User: The target is a GNAT family N-acetyltransferase from Pseudomonadota, possibly one domain of it. Where does this 67-residue minibinder sit?

Target: MQERDIPAVLSIQQEAYSPQLQEDEAVIRARLAACPQLAWVAEDAEGVCAYLFAYHSRVGKVTPLDGEFQRHEQADCLYLHDLAVAPRAGGRGIGPALVRKKLEQARAHRLRYSALVSVQDSEAFWSRLGYAAHTQLDQPQVSNLASYRIPAVYMVQALH

Starting binder: SDNDPLRVYATRGRDSAVVRVVFRVPGVESIIRIVILIPPSMTEEEFRRHIERIADELFGGIYIPEN

Modelled complex:
Amino acid sequence: MQERDIPAVLSIQQEAYSPQLQEDEAVIRARLAACPQLAWVAEDAEGVCAYLFAYHSRVGKVTPLDGEFQRHEQADCLYLHDLAVAPRAGGRGIGPALVRKKLEQARAHRLRYSALVSVQDSEAFWSRLGYAAHTQLDQPQVSNLASYRIPAVYMVQALH
Amino acid sequence: SDNDPLRVYATRGRDSAVVRVVFRVPGVESIIRIVILIPPSMTEEEFRRHIERIADELFGGIYIPEN
Repeated sequence: MQERDIPAVLSIQQEAYSPQLQEDEAVIRARLAACPQLAWVAEDAEGVCAYLFAYHSRVGKVTPLDGEFQRHEQADCLYLHDLAVAPRAGGRGIGPALVRKKLEQARAHRLRYSALVSVQDSEAFWSRLGYAAHTQLDQPQVSNLASYRIPAVYMVQALH
Repeated sequence: SDNDPLRVYATRGRDSAVVRVVFRVPGVESIIRIVILIPPSMTEEEFRRHIERIADELFGGIYIPEN
């Protein structure tokens, strides 16, 4: 992802998420500026059609909505913060393709886990990609999960 | 297609590179575009080998030099 992609990323976010889950342009720009290597886009002949924000974290750590990505000296987990596919490109398997390629990168970096917060009834989608619900969270992480203010599930996959 | 190596392109900057990985979803050719960090002192030969390694190991693809 490059700075020139941000208008397309914001447009996809607006189409893919209900307003209470949308993060401001300033948050998106800050994530890209801090860690440009952690953000991917997918594009087709019509332009950018999907994006993925991820970072290296620790299993059991939940990033709150609008939260900054925290550095972890002993990162063991690929945290998927935000995956969205433009509705015009939906149903083609672009989302799963981005996730599978990101997981291949995570294995090459020797990360042991991948984790995410499932929202908007997406648990089945993530379960098909090998994630399972993980309910053992300490109190600060329970609070971070509650920051979504909607039904949300922390999900984890072991990487081998 | 399932076993075909993905085509990987790279545009070198000073301290980073833009890597483009061409993949297919049903009926549509698509590109994953990422940024990687590289040392500014990396030689052209070291850069080529680094991108070849990324293409092969991370994406199962082949680096195609632009020039």

Reply: The site spans the target's Trp40–Glu43 strand, its N-terminus and the helix bearing Ala97, Leu98, Lys101 and Gln105. The binder's third strand pairs with that target strand. All structures and outcomes here are computed estimates, presumably reasonable but not measured.

User: Is the I32D candidate an improvement over the start?

Reply: No, it's a predicted step backward. Binder Ile32, in the third strand, rests against target Trp40, Leu98 and Lys101, whereas the aspartate candidate has no reliable placement. Burying a charge in this largely nonpolar patch is probably costly.

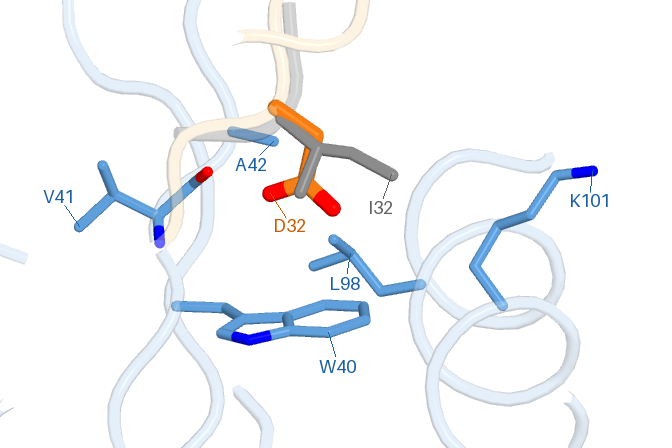
I32D laid onto the starting pose near target Trp40, Leu98 and Lys101, with the old side chain gray, the new orange and target residues blue. Only one of the repeated predictions is pictured each time, with dashes for its possible hydrogen bonds; the description keeps to bonds found in a majority of the models.

User: Characterise the effect of I32W on binding.

Reply: Unfavourable: predicted binding suffers. Isoleucine's packing again gives way to an uncertain pose. Tryptophan is hydrophobic but much bulkier, so shape probably matters here too.

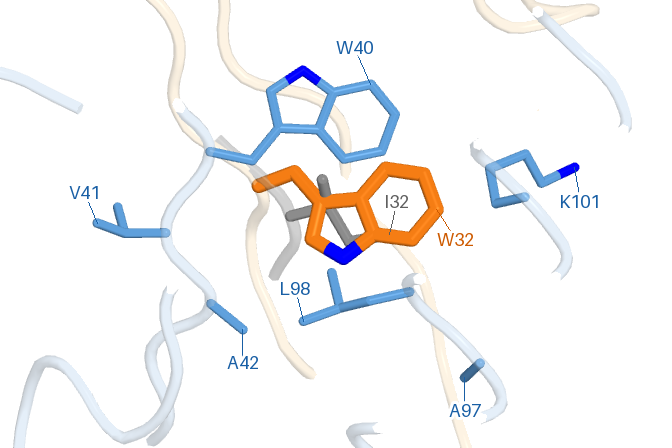
I32W beside target Trp40, Ala97, Leu98 and Lys101.

User: Might R33A be expected to bind more poorly?

Reply: Yes, poorer binding is expected. Binder Arg33, also in the third strand, forms salt bridges with target Asp5 and Glu43, a hydrogen bond to Gln2, and backbone bonds with Met1 and Val41. Alanine cannot supply those side-chain interactions, which may be why no dependable pose emerges.

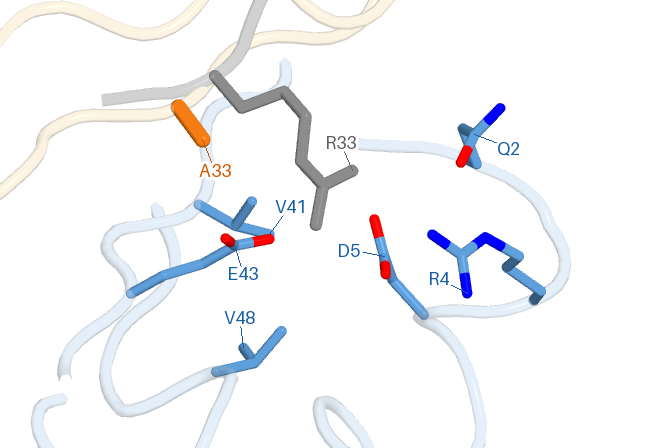
R33A near target Gln2, Asp5, Val41 and Glu43.

User: Does L58D represent an improvement?

Reply: Yes, a large predicted improvement. Leu58, on the binder's helix, only leans on target Gln105. Aspartate keeps that contact and hydrogen-bonds to Gln105 and His109, while binder Val28 leaves target Arg92. This polar patch plausibly suits aspartate, though the bonds need not be the cause. This candidate becomes the parent, the base for further edits.

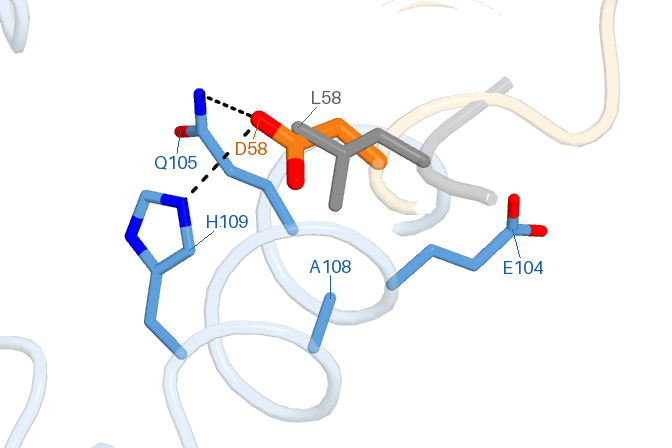
L58D beside target Glu104, Gln105, Ala108 and His109.

User: Would you expect R33L to destabilise the complex?

Reply: Yes, the complex is predicted to be destabilised. Leucine keeps the backbone bonds and lies against target Met1, Gln2 and Val41, but loses the salt bridges and the Gln2 hydrogen bond. Added packing apparently cannot replace them.

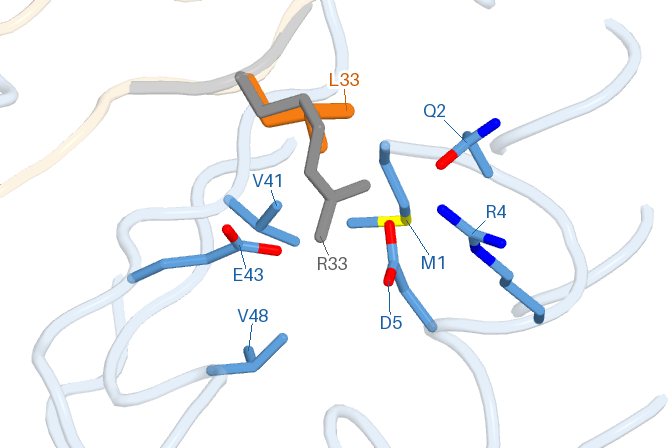
R33L among target Met1, Gln2, Asp5, Val41 and Glu43.

User: Is L37Q an improvement over the parent?

Reply: No, it's a modelled step backward. Binder Leu37, in the third strand, sits against target Gln37, and its replacement finds no lasting contact. Losing that packing probably outweighs the contacts gained by binder Val28 and Val35.

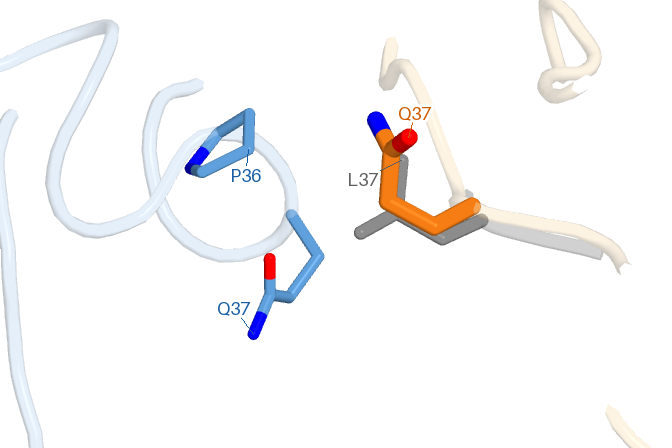
L37Q next to target Pro36 and Gln37.

User: How would you characterise the effect of D58I?

Reply: Neutral: predicted binding is about the same. Isoleucine touches target Gln105 but loses the hydrogen bonds to it and His109. Among other shifts, binder Phe59 gains a backbone hydrogen bond to target Lys101. Aspartate's bonds thus seem dispensable, and the contacts don't clearly explain why leucine fares worse than both. The parent keeps Asp58.

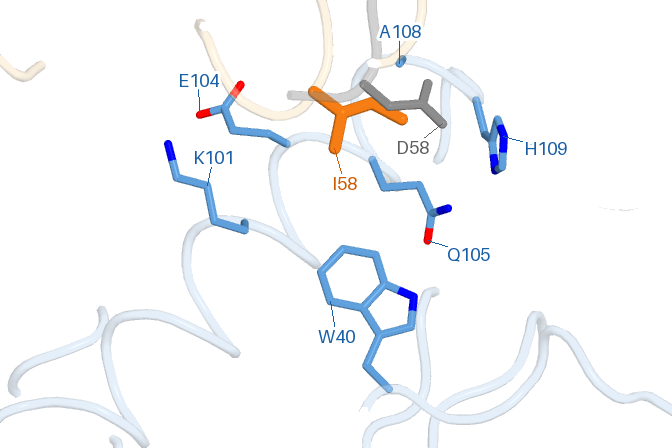
D58I near target Lys101, Gln105 and His109.

User: Might the R33N candidate bind more poorly?

Reply: Yes, much poorer binding is expected. Asparagine keeps the backbone bond with target Val41 and hydrogen-bonds to Glu43, but the salt bridges and the bonds to Met1 and Gln2 disappear. It probably lacks the reach and charge this acidic spot favours.

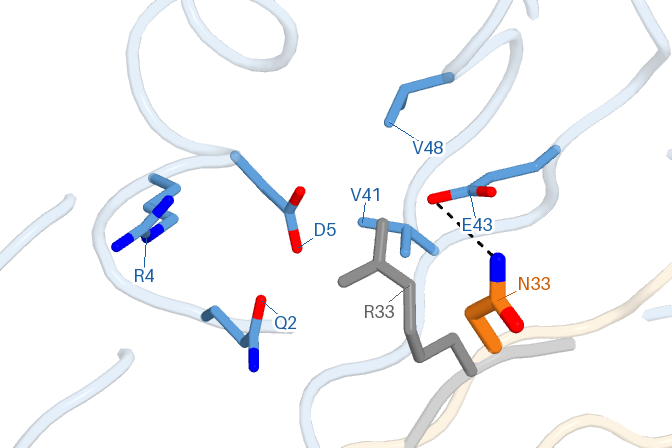
R33N facing target Gln2, Asp5, Val41 and Glu43.

User: Does P26R represent an improvement in binding?

Reply: Yes, a computed improvement. Pro26, in a binder loop, only grazes target Arg92. Arginine lies against it and hydrogen-bonds to the Gly91 backbone, while binder Val25 moves from target Arg92 and Ile94 to Gly93. A longer side chain or freer backbone may let the loop settle closer. R26 joins Asp58 in the new parent.

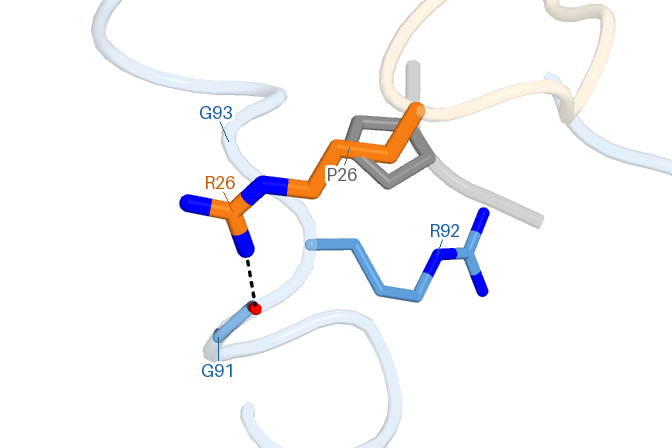
P26R beside target Gly91, Arg92 and Gly93.

User: Would you expect F23G to destabilise the complex?

Reply: Yes, a less stable complex is predicted. Phe23, in the binder's second strand, covers target Ala97, whereas glycine holds no contact. Binder Val25 picks up Ala97, apparently without compensating. Glycine may also loosen the strand.

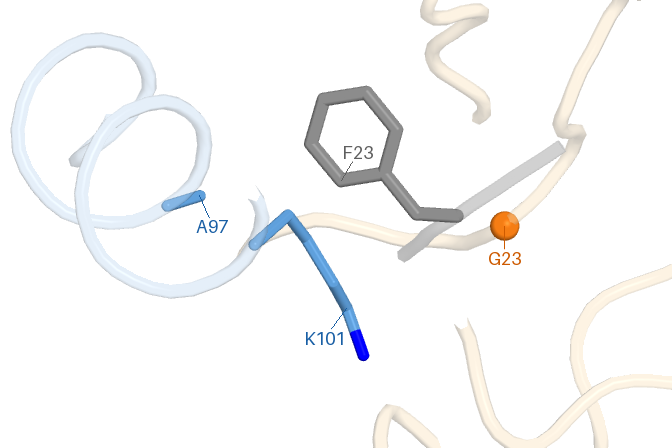
F23G near target Ala97 and Lys101.

User: Is R26Q an improvement over the parent?

Reply: No, it's predicted to be on par. Glutamine still rests on target Arg92 but drops the Gly91 bond, suggesting that neither that bond nor the charge is essential. Arg26 stays in the parent.

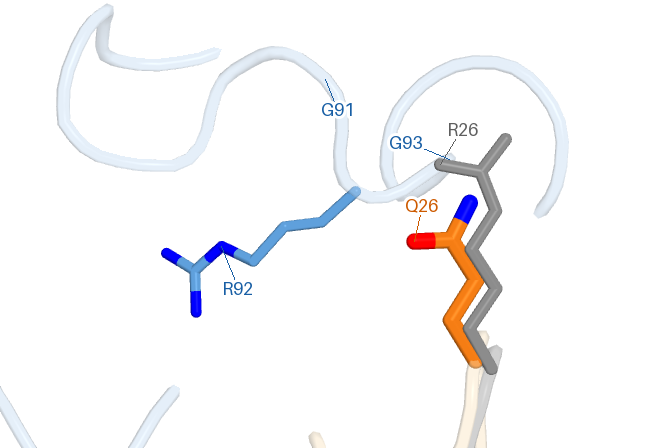
R26Q alongside target Gly91, Arg92 and Gly93.

User: Characterise the effect of R33H.

Reply: Strongly unfavourable: modelled binding suffers greatly. Histidine preserves the backbone pairing and hydrogen-bonds to target Glu43, yet loses the salt bridges and the Gln2 bond. A short, mostly neutral ring seems a poor substitute for arginine.

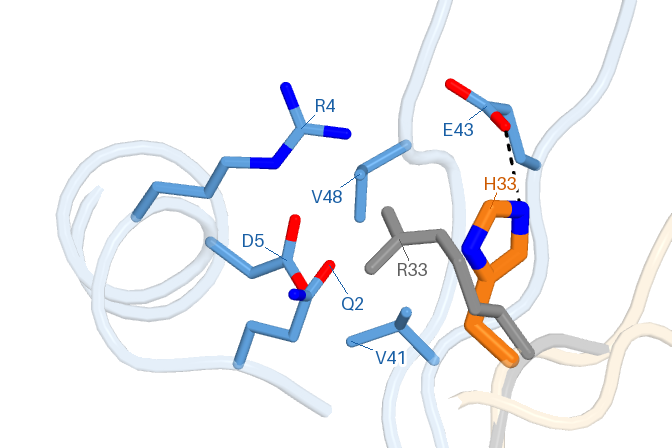
R33H near target Gln2, Asp5, Val41 and Glu43.

User: Might V18S be expected to bind more poorly?

Reply: No, similar binding is expected. Val18, in the binder's second strand, meets target Gln2, which serine merely brushes. That contact seems to contribute little, and the parent keeps valine.

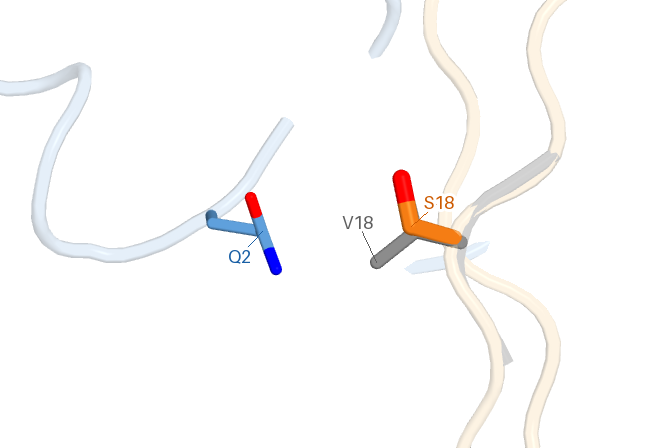
V18S next to target Gln2.

User: Does R33N represent an improvement now that the parent carries Arg26?

Reply: No, a large predicted regression. This time the backbone bonds with target Met1 and Val41 both survive, alongside a hydrogen bond to Glu43. The salt bridges are again missing, the likeliest cause, although binder Leu37 also loses target Gln37 in both asparagine candidates.

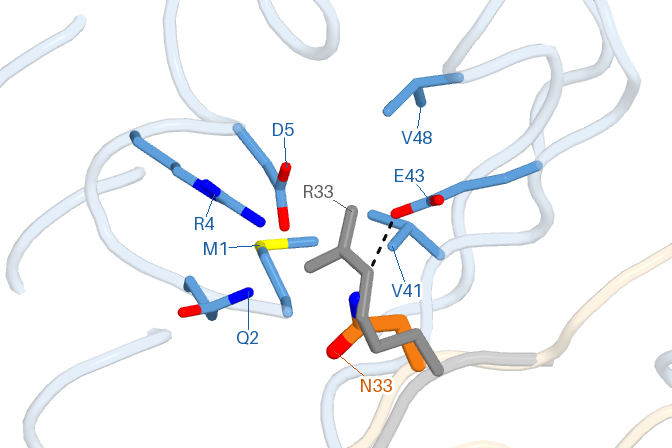
R33N among target Met1, Asp5, Val41 and Glu43.

User: Would you expect V25G to destabilise the complex?

Reply: Yes, destabilisation is predicted. Val25, in the binder's second strand, nestles against target Gly93, while glycine scarcely reaches Arg92. Other contacts shift, and binder Arg33 loses its backbone bond with target Met1. Lost packing and added flexibility may both contribute.

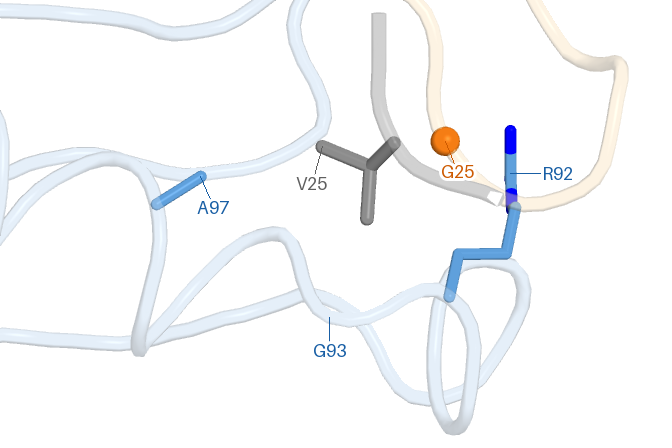
V25G near target Arg92, Gly93 and Ala97.

User: Is the V35L candidate an improvement over the parent?

Reply: No, computed binding is on par. At this third-strand position, valine and leucine alike only skim target Met1, Pro36 and Gln37, so the extra carbon probably has little to grip. The parent keeps Val35.

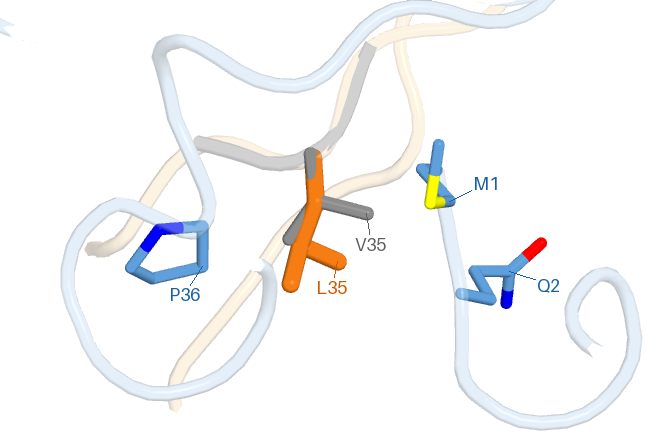
V35L beside target Met1, Gln2 and Pro36.

User: Characterise the effect of I34Y on binding.

Reply: Favourable: predicted binding improves. Binder Ile34, in the third strand, presses against target Trp40, as does tyrosine. Binder Phe23 gains target Lys101, but does so in candidates that don't improve, too. An aromatic ring may fit Trp40 better, though the contacts don't settle this. The edit is kept.

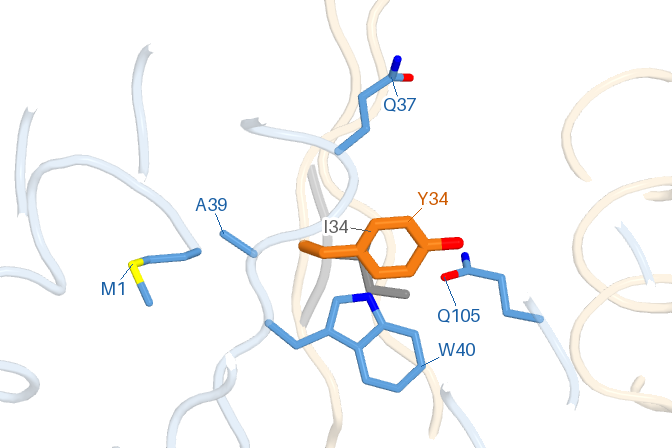
I34Y near target Gln37, Trp40 and Gln105.

User: Which candidate is best overall?

Reply: The one combining L58D, P26R and I34Y, which has a confidently modelled interface and is predicted to bind far better than the start.

Its sequence: SDNDPLRVYATRGRDSAVVRVVFRVRGVESIIRYVILIPPSMTEEEFRRHIERIADEDFGGIYIPEN

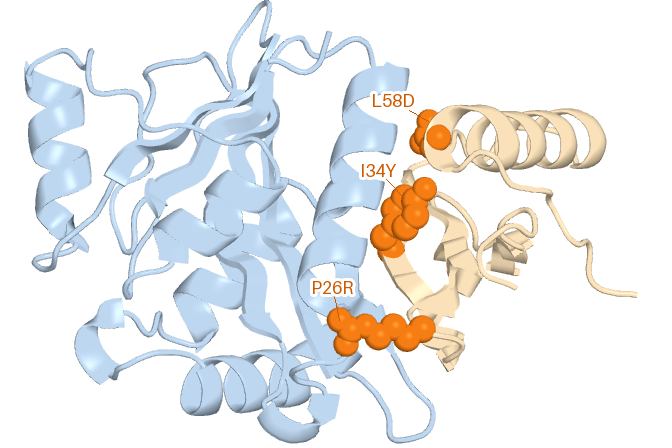
The whole final complex, with the target pale blue, the binder pale orange and side chains that differ from the start as orange spheres.

User: What does this target want from a binder?

Reply: The predictions favour a strand that pairs, through binder positions 31 and 33, with the backbone of target Glu43 and Val41. Binder Arg33 supplies a long, positive side chain for target Asp5 and Glu43, despite nearby Arg4. Binder Ile32 supplies a medium-sized hydrophobic one for target Trp40, Leu98 and Lys101.

Around that core, they favour binder Tyr34 against target Trp40, which binder Phe59 also touches, and nonpolar packing from binder Phe23, Val25 and Leu37. Binder position 26 does well with arginine or glutamine, and position 58 with aspartate or isoleucine. Positions 18 and 35 tolerate the edits tried.

In the binder, the predictions argue against replacing Arg33, putting aspartate or tryptophan at 32, glycine at 23 or 25, or glutamine at 37, and keeping proline at 26 or leucine at 58.